A histidine on a loop of the target lies among the side chains of an antibody heavy chain, with two tyrosines close by in the same stretch. The target is a THAP-type domain-containing protein from Aculeata, possibly a single domain of it, and the binder is an antibody Fv. All structures and binding effects described here are computed, and none has been measured.

Target sequence: MTRYCYVCHVEQSVQNSHFIFHRIPSNPDRRKKWLEVLKKEKFNGVVCSQHFKPEDYRKLCDKQLLKPEAIPSLNIQ

Starting design: VH: EVQLVQSGAEVKKPGSSVKVSCKASGYTSKHIFMHWVRQAPGQGLEWIGEIETDNGDTKYNQKFKDRATLTVDKSTSTAYMELSSLRSEDTAVYYCARSELGSKGHGLDVWGQGTLVTVSS VL: DIQMTQSPSSVSASVGDRVTITCKASQDLTNLLAWYQQKPGKSPKLLIYKTNNLQSGVPSRFSDSGSGTDFTLTISSLQPEDFATYFCQQNSSLLWTFGGGTKVEIK

Predicted structure:
């Protein structure tokens, strides 16, 4: 099954390898916040890095790790 | 070549519902999203929502979330848009249009011919 | 919602003219913007997707440019078959939205 960003439909592929694709958190409180902004009751897809602010990423490791509190915020509306 | 053929024009009374069909024909081997867009007479285009044809997952414009229902019948390659609690301002041409996943997936590349829905008392 | 402001609302032009249509978004789209042509009584037709990607079969006189919030569609030399209404459309967010349209008429 081909994965794609739920928000903008960018495909997770070799041509798009410069984007990072994030799954919804397992933590119930964080999960609830993502569901609210995505307007879903259930969600098992991915959201790409274009929908997160630069400050949502951990600065001490590579740019591929989100902070635990990160929520999709860019171009969500 | 893919074609989208929609059901015929409908005349409805306020408060009723309409269900428009959109049958896909031709080769479709890729991951497909079916979108619904309407256009009131002399007006611009308004996105209603989309449905992912493989799994039935939907997105809706919040304006229509309480009244629109998008479904797909994979066995007949037919998508449906149902709009309930019709009002006169719902009079419009309703289009189905598709996008596919991949480099071309950021545009509606195939459109149905449109279905005129007229709501009048 | 991302509002799409399209201008002008109409333009009168002659065959051979260069026509430029502007689309402005209320939020950064990166390059996820499409352009459509619609002739009277017909369904819209995709011209350009994801900025700078010309749909197959669309004449090369159609081009676009922009990123972020400001985008333009250009018809380099208007032809008789180009009289139509043109719409921009953003597909970078959860809710897809169209510009209000620009009607191109023969002078």
């Amino acid at each position: 099954m081909t994965r794609y960003c739920y928000v903008c439909h960018v495909e997770q592929s070799v041509q798009n390898s410069h984007f990072i694709f994030h799954r919804i958190p397992s933590n119930p409180d964080r999960r609830k916040k993502w569901l609210e902004v995505l307007k879903k009751e259930k969600f098992n897809g991915v959201v790409c890095s274009q929908h997160f602010k630069p400050e949502d990423y951990r600065k001490l490791c590579d740019k591929q790790l989100l902070k635990p509190e990160a929520i999709p915020s860019l171009n969500i509306q | 070549e893919v074609q989208l053929v929609q059901s015929g024009a409908e005349v409805k009374k306020p408060g009723s519902s309409v269900k428009v069909s959109c049958k896909a024909s031709g080769y479709t081997s890729k991951h497909i999203f079916m979108h619904w867009v309407r256009q009131a007479p002399g007006q611009g285009l308004e996105w209603i929502g989309e449905i992912e044809t493989d799994n039935g997952d939907t997105k809706y414009n919040q304006k229509f979330k309480d009244r629109a229902t998008l479904t797909v019948d994979k066995s007949t390659s037919t998508a449906y848009m149902e709009l309930s609690s019709l009002r006169s301002e719902d009079t419009a041409v309703y289009y189905c249009a598709r996008s596919e996943l991949g480099s071309k997936g950021h545009g509606l590349d195939v459109w149905g011919q449109g279905t005129l829905v007229t709501v009048s008392s | 919602d991302i509002q799409m402001t399209q201008s002008p609302s109409s333009v009168s032009a002659s065959v051979g003219d260069r026509v430029t249509i502007t689309c402005k978004a209320s939020q950064d789209l990166t390059n996820l913007l499409a352009w459509y042509q619609q002739k009277p009584g017909k369904s819209p037709k995709l011209l350009i997707y994801k900025t700078n990607n010309l749909q197959s079969g669309v004449p090369s006189r159609f081009s676009d440019s922009g990123s972020g919030t400001d985008f333009t569609l250009t018809i380099s030399s208007l032809q008789p078959e180009d009289f139509a209404t043109y719409f921009c459309q953003q597909n970078s967010s959860l809710l897809w939205t169209f510009g209000g349209g620009t009607k191109v008429e023969i002078k």

Binder residues are marked HC (heavy chain) or LC (light chain) and numbered sequentially along each chain, while unmarked residues belong to the target. At the start, the histidine, H9, hydrogen-bonds to HC E50 and HC K59 and rests against HC F33. Each round mutates the parent, the best design so far.

Round 1 combines L to H at HC position 101 with L to F at LC position 94. The first leucine lies against T2, Y4 and E11, the second against Y6, L38 and K39. Computed binding goes down. The variant has no reliable pose, so although either leucine may suit its patch better, the blame cannot be divided.

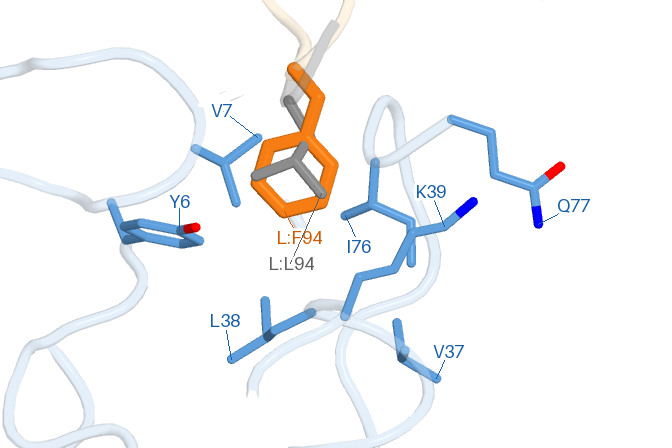
L to F at LC position 94 near Y6, L38 and K39, with the old side chain gray, the new one orange and target residues blue. Dashes in these pictures mark polar contacts in a single prediction; the text follows the consensus of the predictions, so the two can differ.

Round 2 changes E to T at HC position 50, where the glutamate hydrogen-bonds to H9. The mutation is predicted to weaken binding greatly. No dependable structure emerges, but threonine is probably too short to reach the histidine.

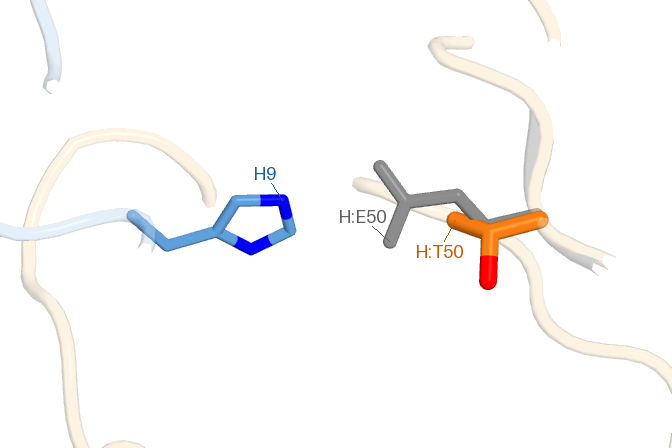
E to T at HC position 50 beside H9, overlaid on the parent's pose.

In round 3, S to N at LC position 93 accompanies L to P at LC position 95. The serine rests on N75, and the leucine grazes Q77. The modelled interface deteriorates sharply, leaving the pose uncertain. Proline may distort the loop, or asparagine may fit poorly.

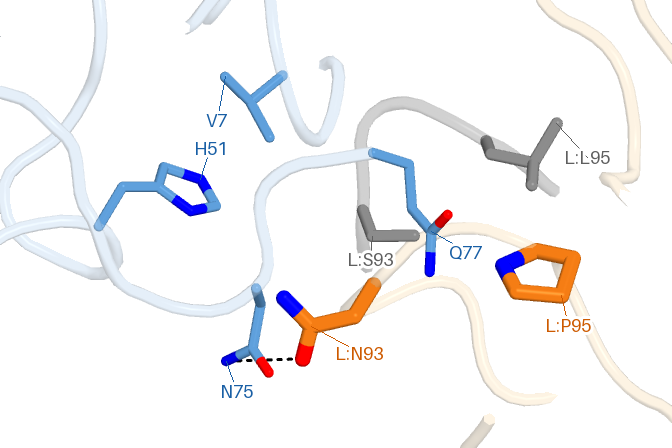
S to N at LC position 93 and L to P at LC position 95, near N75 and Q77.

Round 4 tries D to S at HC position 57, the salt-bridge partner of K40. By the model, this variant is less likely to bind. Its contacts are unresolved, but a neutral serine cannot supply the charge pairing, which plausibly explains the loss.

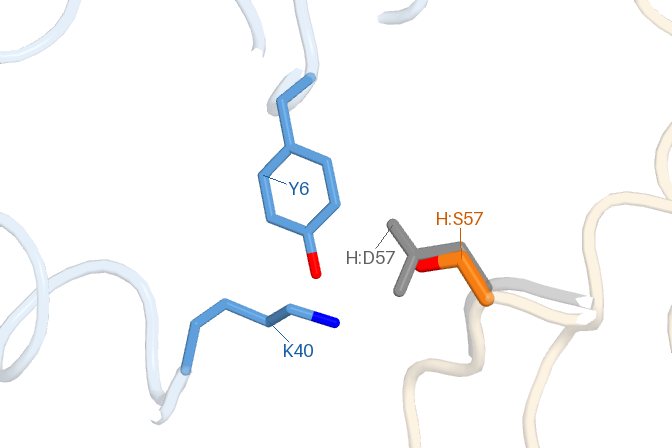
D to S at HC position 57 near Y6 and K40, overlaid on the parent's pose.

Round 5 pairs S to E at LC position 92 with L to Q at LC position 95. The serine brushes V7, C8, H51 and N75, while the leucine just reaches Q77. Computed binding goes down steeply, with no trustworthy pose. Glutamate may crowd the serine's niche, though the glutamine could also contribute.

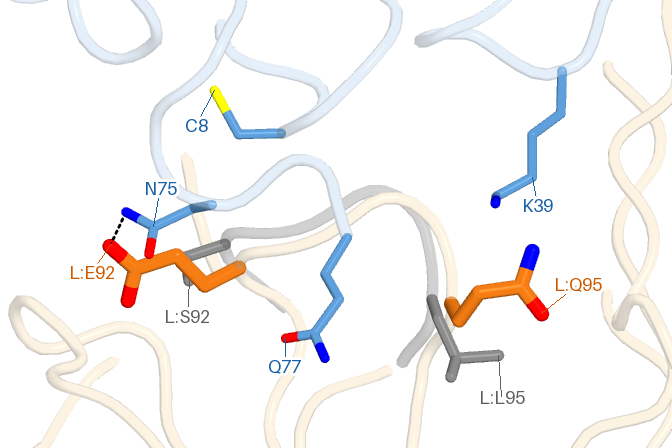
S to E at LC position 92 and L to Q at LC position 95, near C8, N75 and Q77.

Round 6 makes D to T at HC position 57, which pairs with K40, and S to T at LC position 92, which skims C8 and its surroundings. The variant is much less likely to bind, by the model, and cannot be placed reliably. It fares worse than the round 4 variant, so branching at either site may add to the cost of the missing charge.

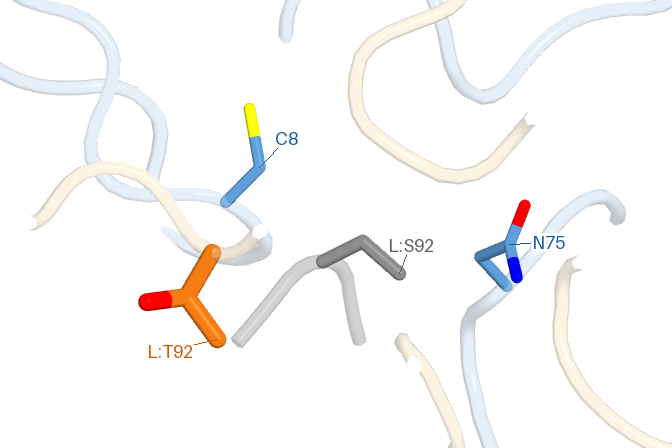
S to T at LC position 92, with C8 and N75.

Round 7 brings S to Y at LC position 93, next to N75, and L to A at LC position 94, which contacts Y6, L38 and K39. Together they are predicted to weaken binding severely. Without a credible pose, lost hydrophobic packing and an ill-fitting tyrosine both remain possible causes.

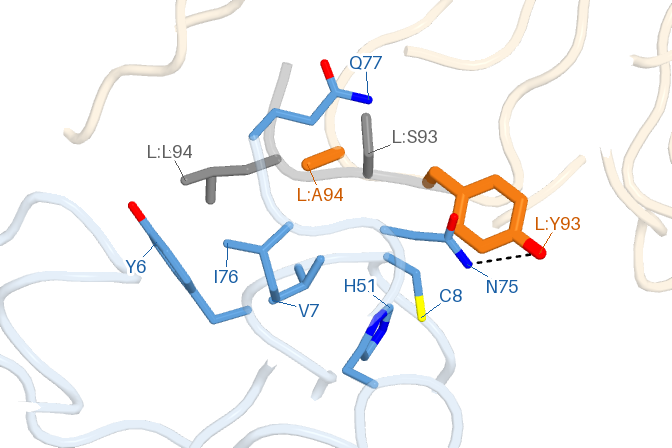
S to Y at LC position 93 and L to A at LC position 94, near Y6, V7 and N75.

Round 8 tests S to L at LC position 92 alone, replacing the serine that lightly meets V7, C8, H51 and N75. The modelled interface deteriorates, and the leucine's placement is uncertain. Glutamate, threonine and leucine are all larger than serine, which suggests limited room here.

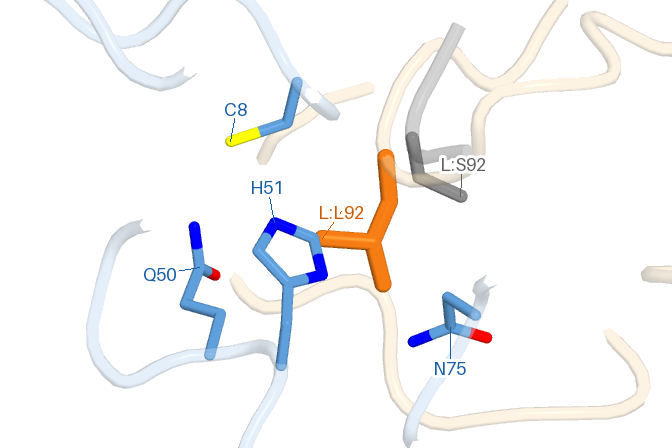
S to L at LC position 92, with C8, Q50, H51 and N75.

Round 9, still on the starting design, changes H to K at HC position 31, where the histidine leans on Y4. Computed binding goes up, and the variant becomes the parent. Lysine also leans on Y4, so the contacts do not explain the gain.

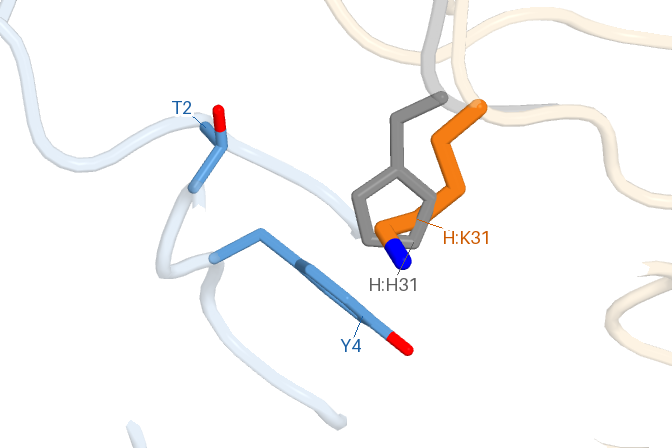
H to K at HC position 31, with T2 and Y4.

Round 10 introduces N to R at LC position 91, in glancing contact with C8. Predicted binding is essentially unchanged, and the parent stays. Arginine grazes C8 and H9, while HC H106 loses its hydrogen bond to the C8 backbone. Small gains and losses may cancel.

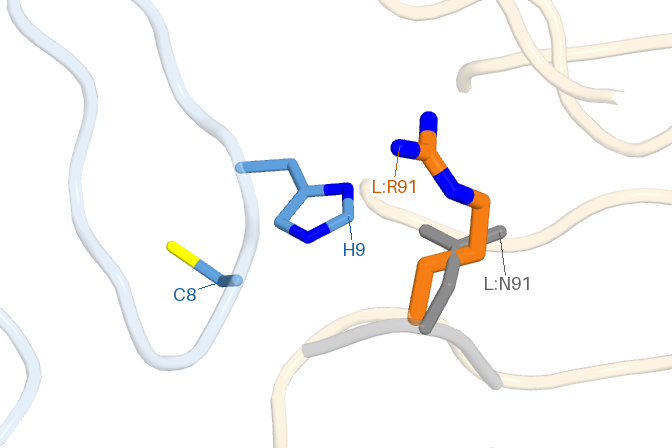
N to R at LC position 91, with C8 and H9.

Round 11 joins E to L at HC position 52 with T to R at LC position 30. The glutamate lies against Y4 and hydrogen-bonds to it, whereas the threonine hardly reaches Q50. The modelled interface improves greatly, and both mutations enter the parent. Leucine keeps the Y4 packing without the hydrogen bond, and arginine lies along Q50 and bonds to its backbone. HC K31 no longer rests on Y4. A nonpolar neighbor may suit the tyrosine ring, and arginine's reach may help, but neither mutation is tested alone.

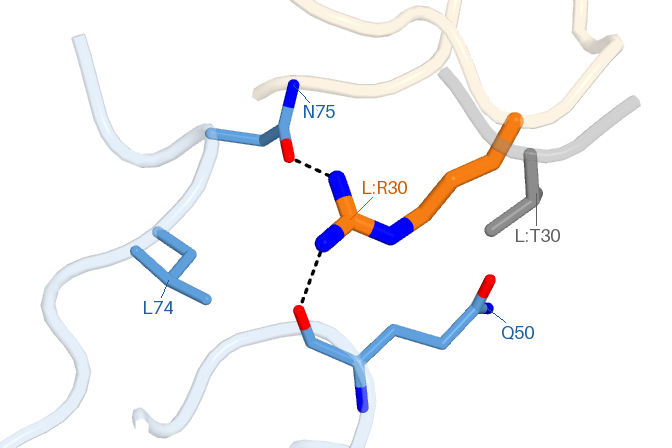
T to R at LC position 30, with Q50, L74 and N75.

Round 12 makes F to M at HC position 33, whose ring contacts Y4 and H9, and R to K at LC position 30, the partner of Q50. Computed binding goes down markedly, and the pose is unresolved. The flat aromatic ring, arginine's broad hydrogen-bonding group, or both may be hard to replace.

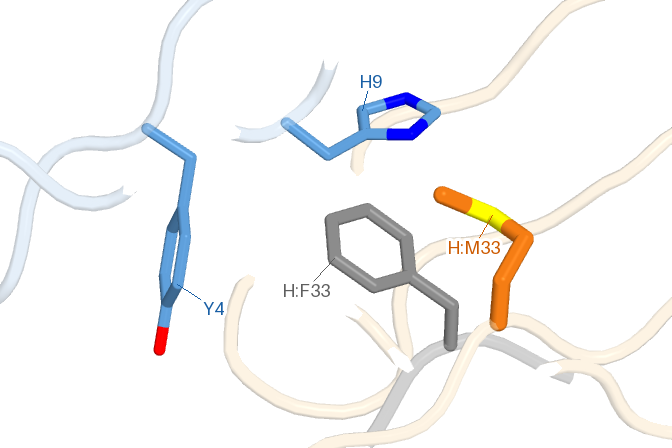
F to M at HC position 33, with Y4 and H9.

Round 13 tries N to Y at LC position 91, at the fringe of C8. This is predicted to weaken binding. Tyrosine likewise only skims C8, so the contacts offer no clear reason.

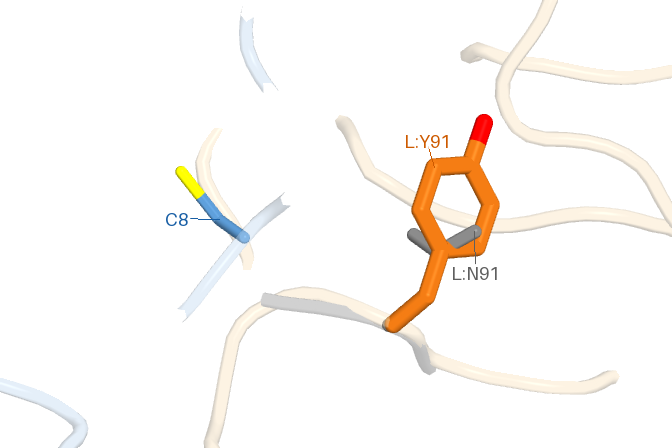
N to Y at LC position 91, beside C8.

Round 14 couples K to F at HC position 59 with N to W at LC position 91. The lysine lies against Y6 and hydrogen-bonds to its backbone, and the asparagine brushes C8. By the model, the variant is far less likely to bind. Phenylalanine keeps the packing but cannot make the bond, tryptophan grazes V7 and C8, and HC H106 loses its hold on C8 and V10. Both the missing donor and disturbance by the bulky tryptophan could matter.

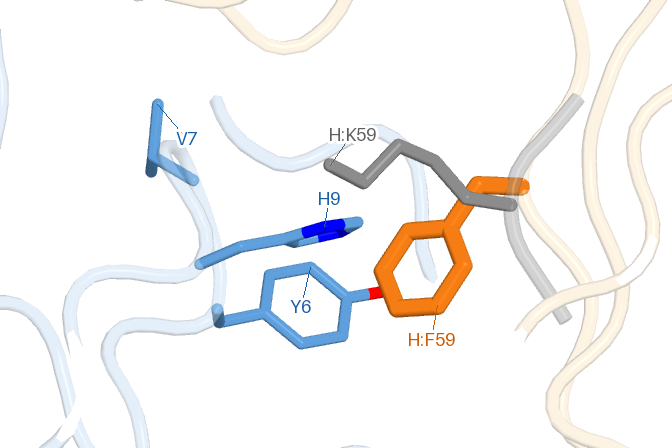
K to F at HC position 59, with Y6, V7 and H9.

Round 15 combines S to G at LC position 93, against N75, with L to F at LC position 94, now against Y6, V7, L38 and I76. The modelled interface deteriorates. Glycine only brushes V7 and N75, while phenylalanine meets Y6, L38 and K39 and forms a backbone-to-backbone hydrogen bond with N75. LC R30 gains a bond to Q50, and LC W96 settles against H9. These additions apparently fail to offset a looser loop or the lost packing on V7 and I76.

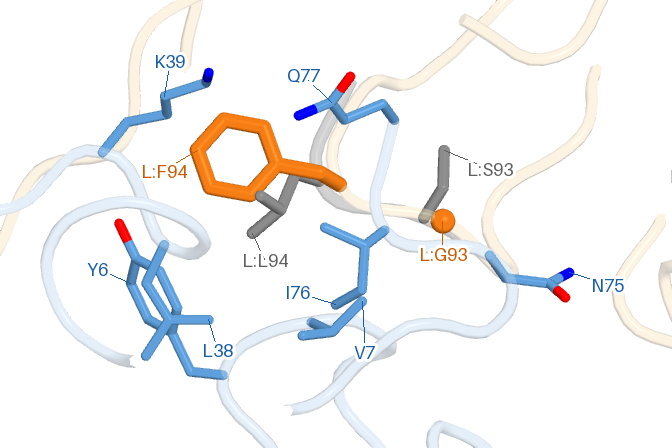
S to G at LC position 93 and L to F at LC position 94, near Y6, L38 and N75.

Round 16 makes K to R at HC position 59, the partner of Y6, and L to I at HC position 101, which covers T2, Y4 and E11. The pair is predicted to strengthen binding and is kept. Arginine hydrogen-bonds to H9 and the backbones of Y6 and V7 while lying against Y6 and H9. Isoleucine retains Y4 and E11 but not T2. The richer arginine network is a plausible cause, though isoleucine's share is unknown.

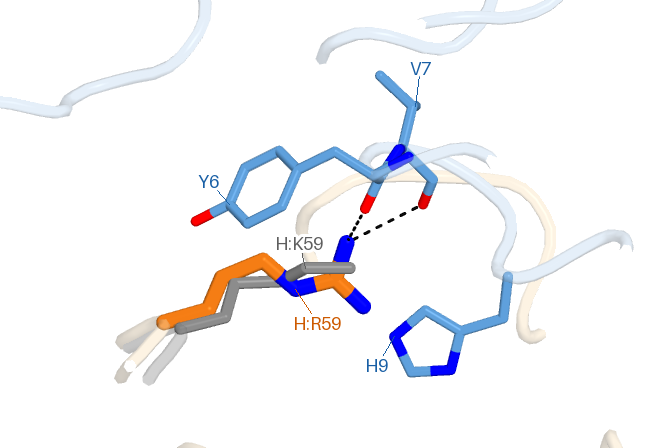
K to R at HC position 59, with Y6, V7 and H9.

The round 16 variant is the best overall and, by the model, far more likely to bind than the start. It carries HC K31, HC L52, HC R59, HC I101 and LC R30.

Final design: VH: EVQLVQSGAEVKKPGSSVKVSCKASGYTSKKIFMHWVRQAPGQGLEWIGEILTDNGDTRYNQKFKDRATLTVDKSTSTAYMELSSLRSEDTAVYYCARSEIGSKGHGLDVWGQGTLVTVSS VL: DIQMTQSPSSVSASVGDRVTITCKASQDLRNLLAWYQQKPGKSPKLLIYKTNNLQSGVPSRFSDSGSGTDFTLTISSLQPEDFATYFCQQNSSLLWTFGGGTKVEIK

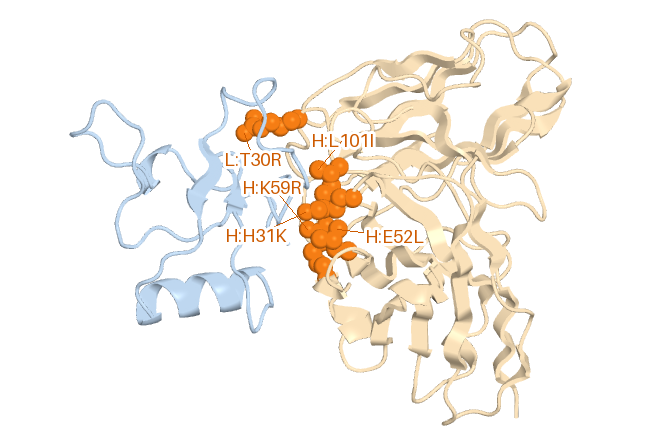
The final complex, with the target pale blue, the binder pale orange and side chains that differ from the start as orange spheres.

The predictions favor a binder that surrounds H9 and the nearby tyrosines. For polar contacts, they favor glutamate at HC 50 for H9, aspartate at HC 57 for K40, and a long hydrogen-bond donor such as arginine at HC 59 for the Y6 and V7 backbone. Around Y4, the best design has an aromatic ring at HC 33 and aliphatic side chains at HC 52 and HC 101. It also places leucine at LC 94 against Y6, V7, L38 and I76, and arginine at LC 30 against Q50. Apart from the two acids, these preferences rest on paired mutations. Lysine at HC 31 is favored without an evident structural reason.

The model disfavors removing either acid, enlarging the serine at LC 92, or putting an aromatic ring at LC 91. Every variant that alters LC 92 through LC 95 lowers predicted binding, so that stretch is best left intact.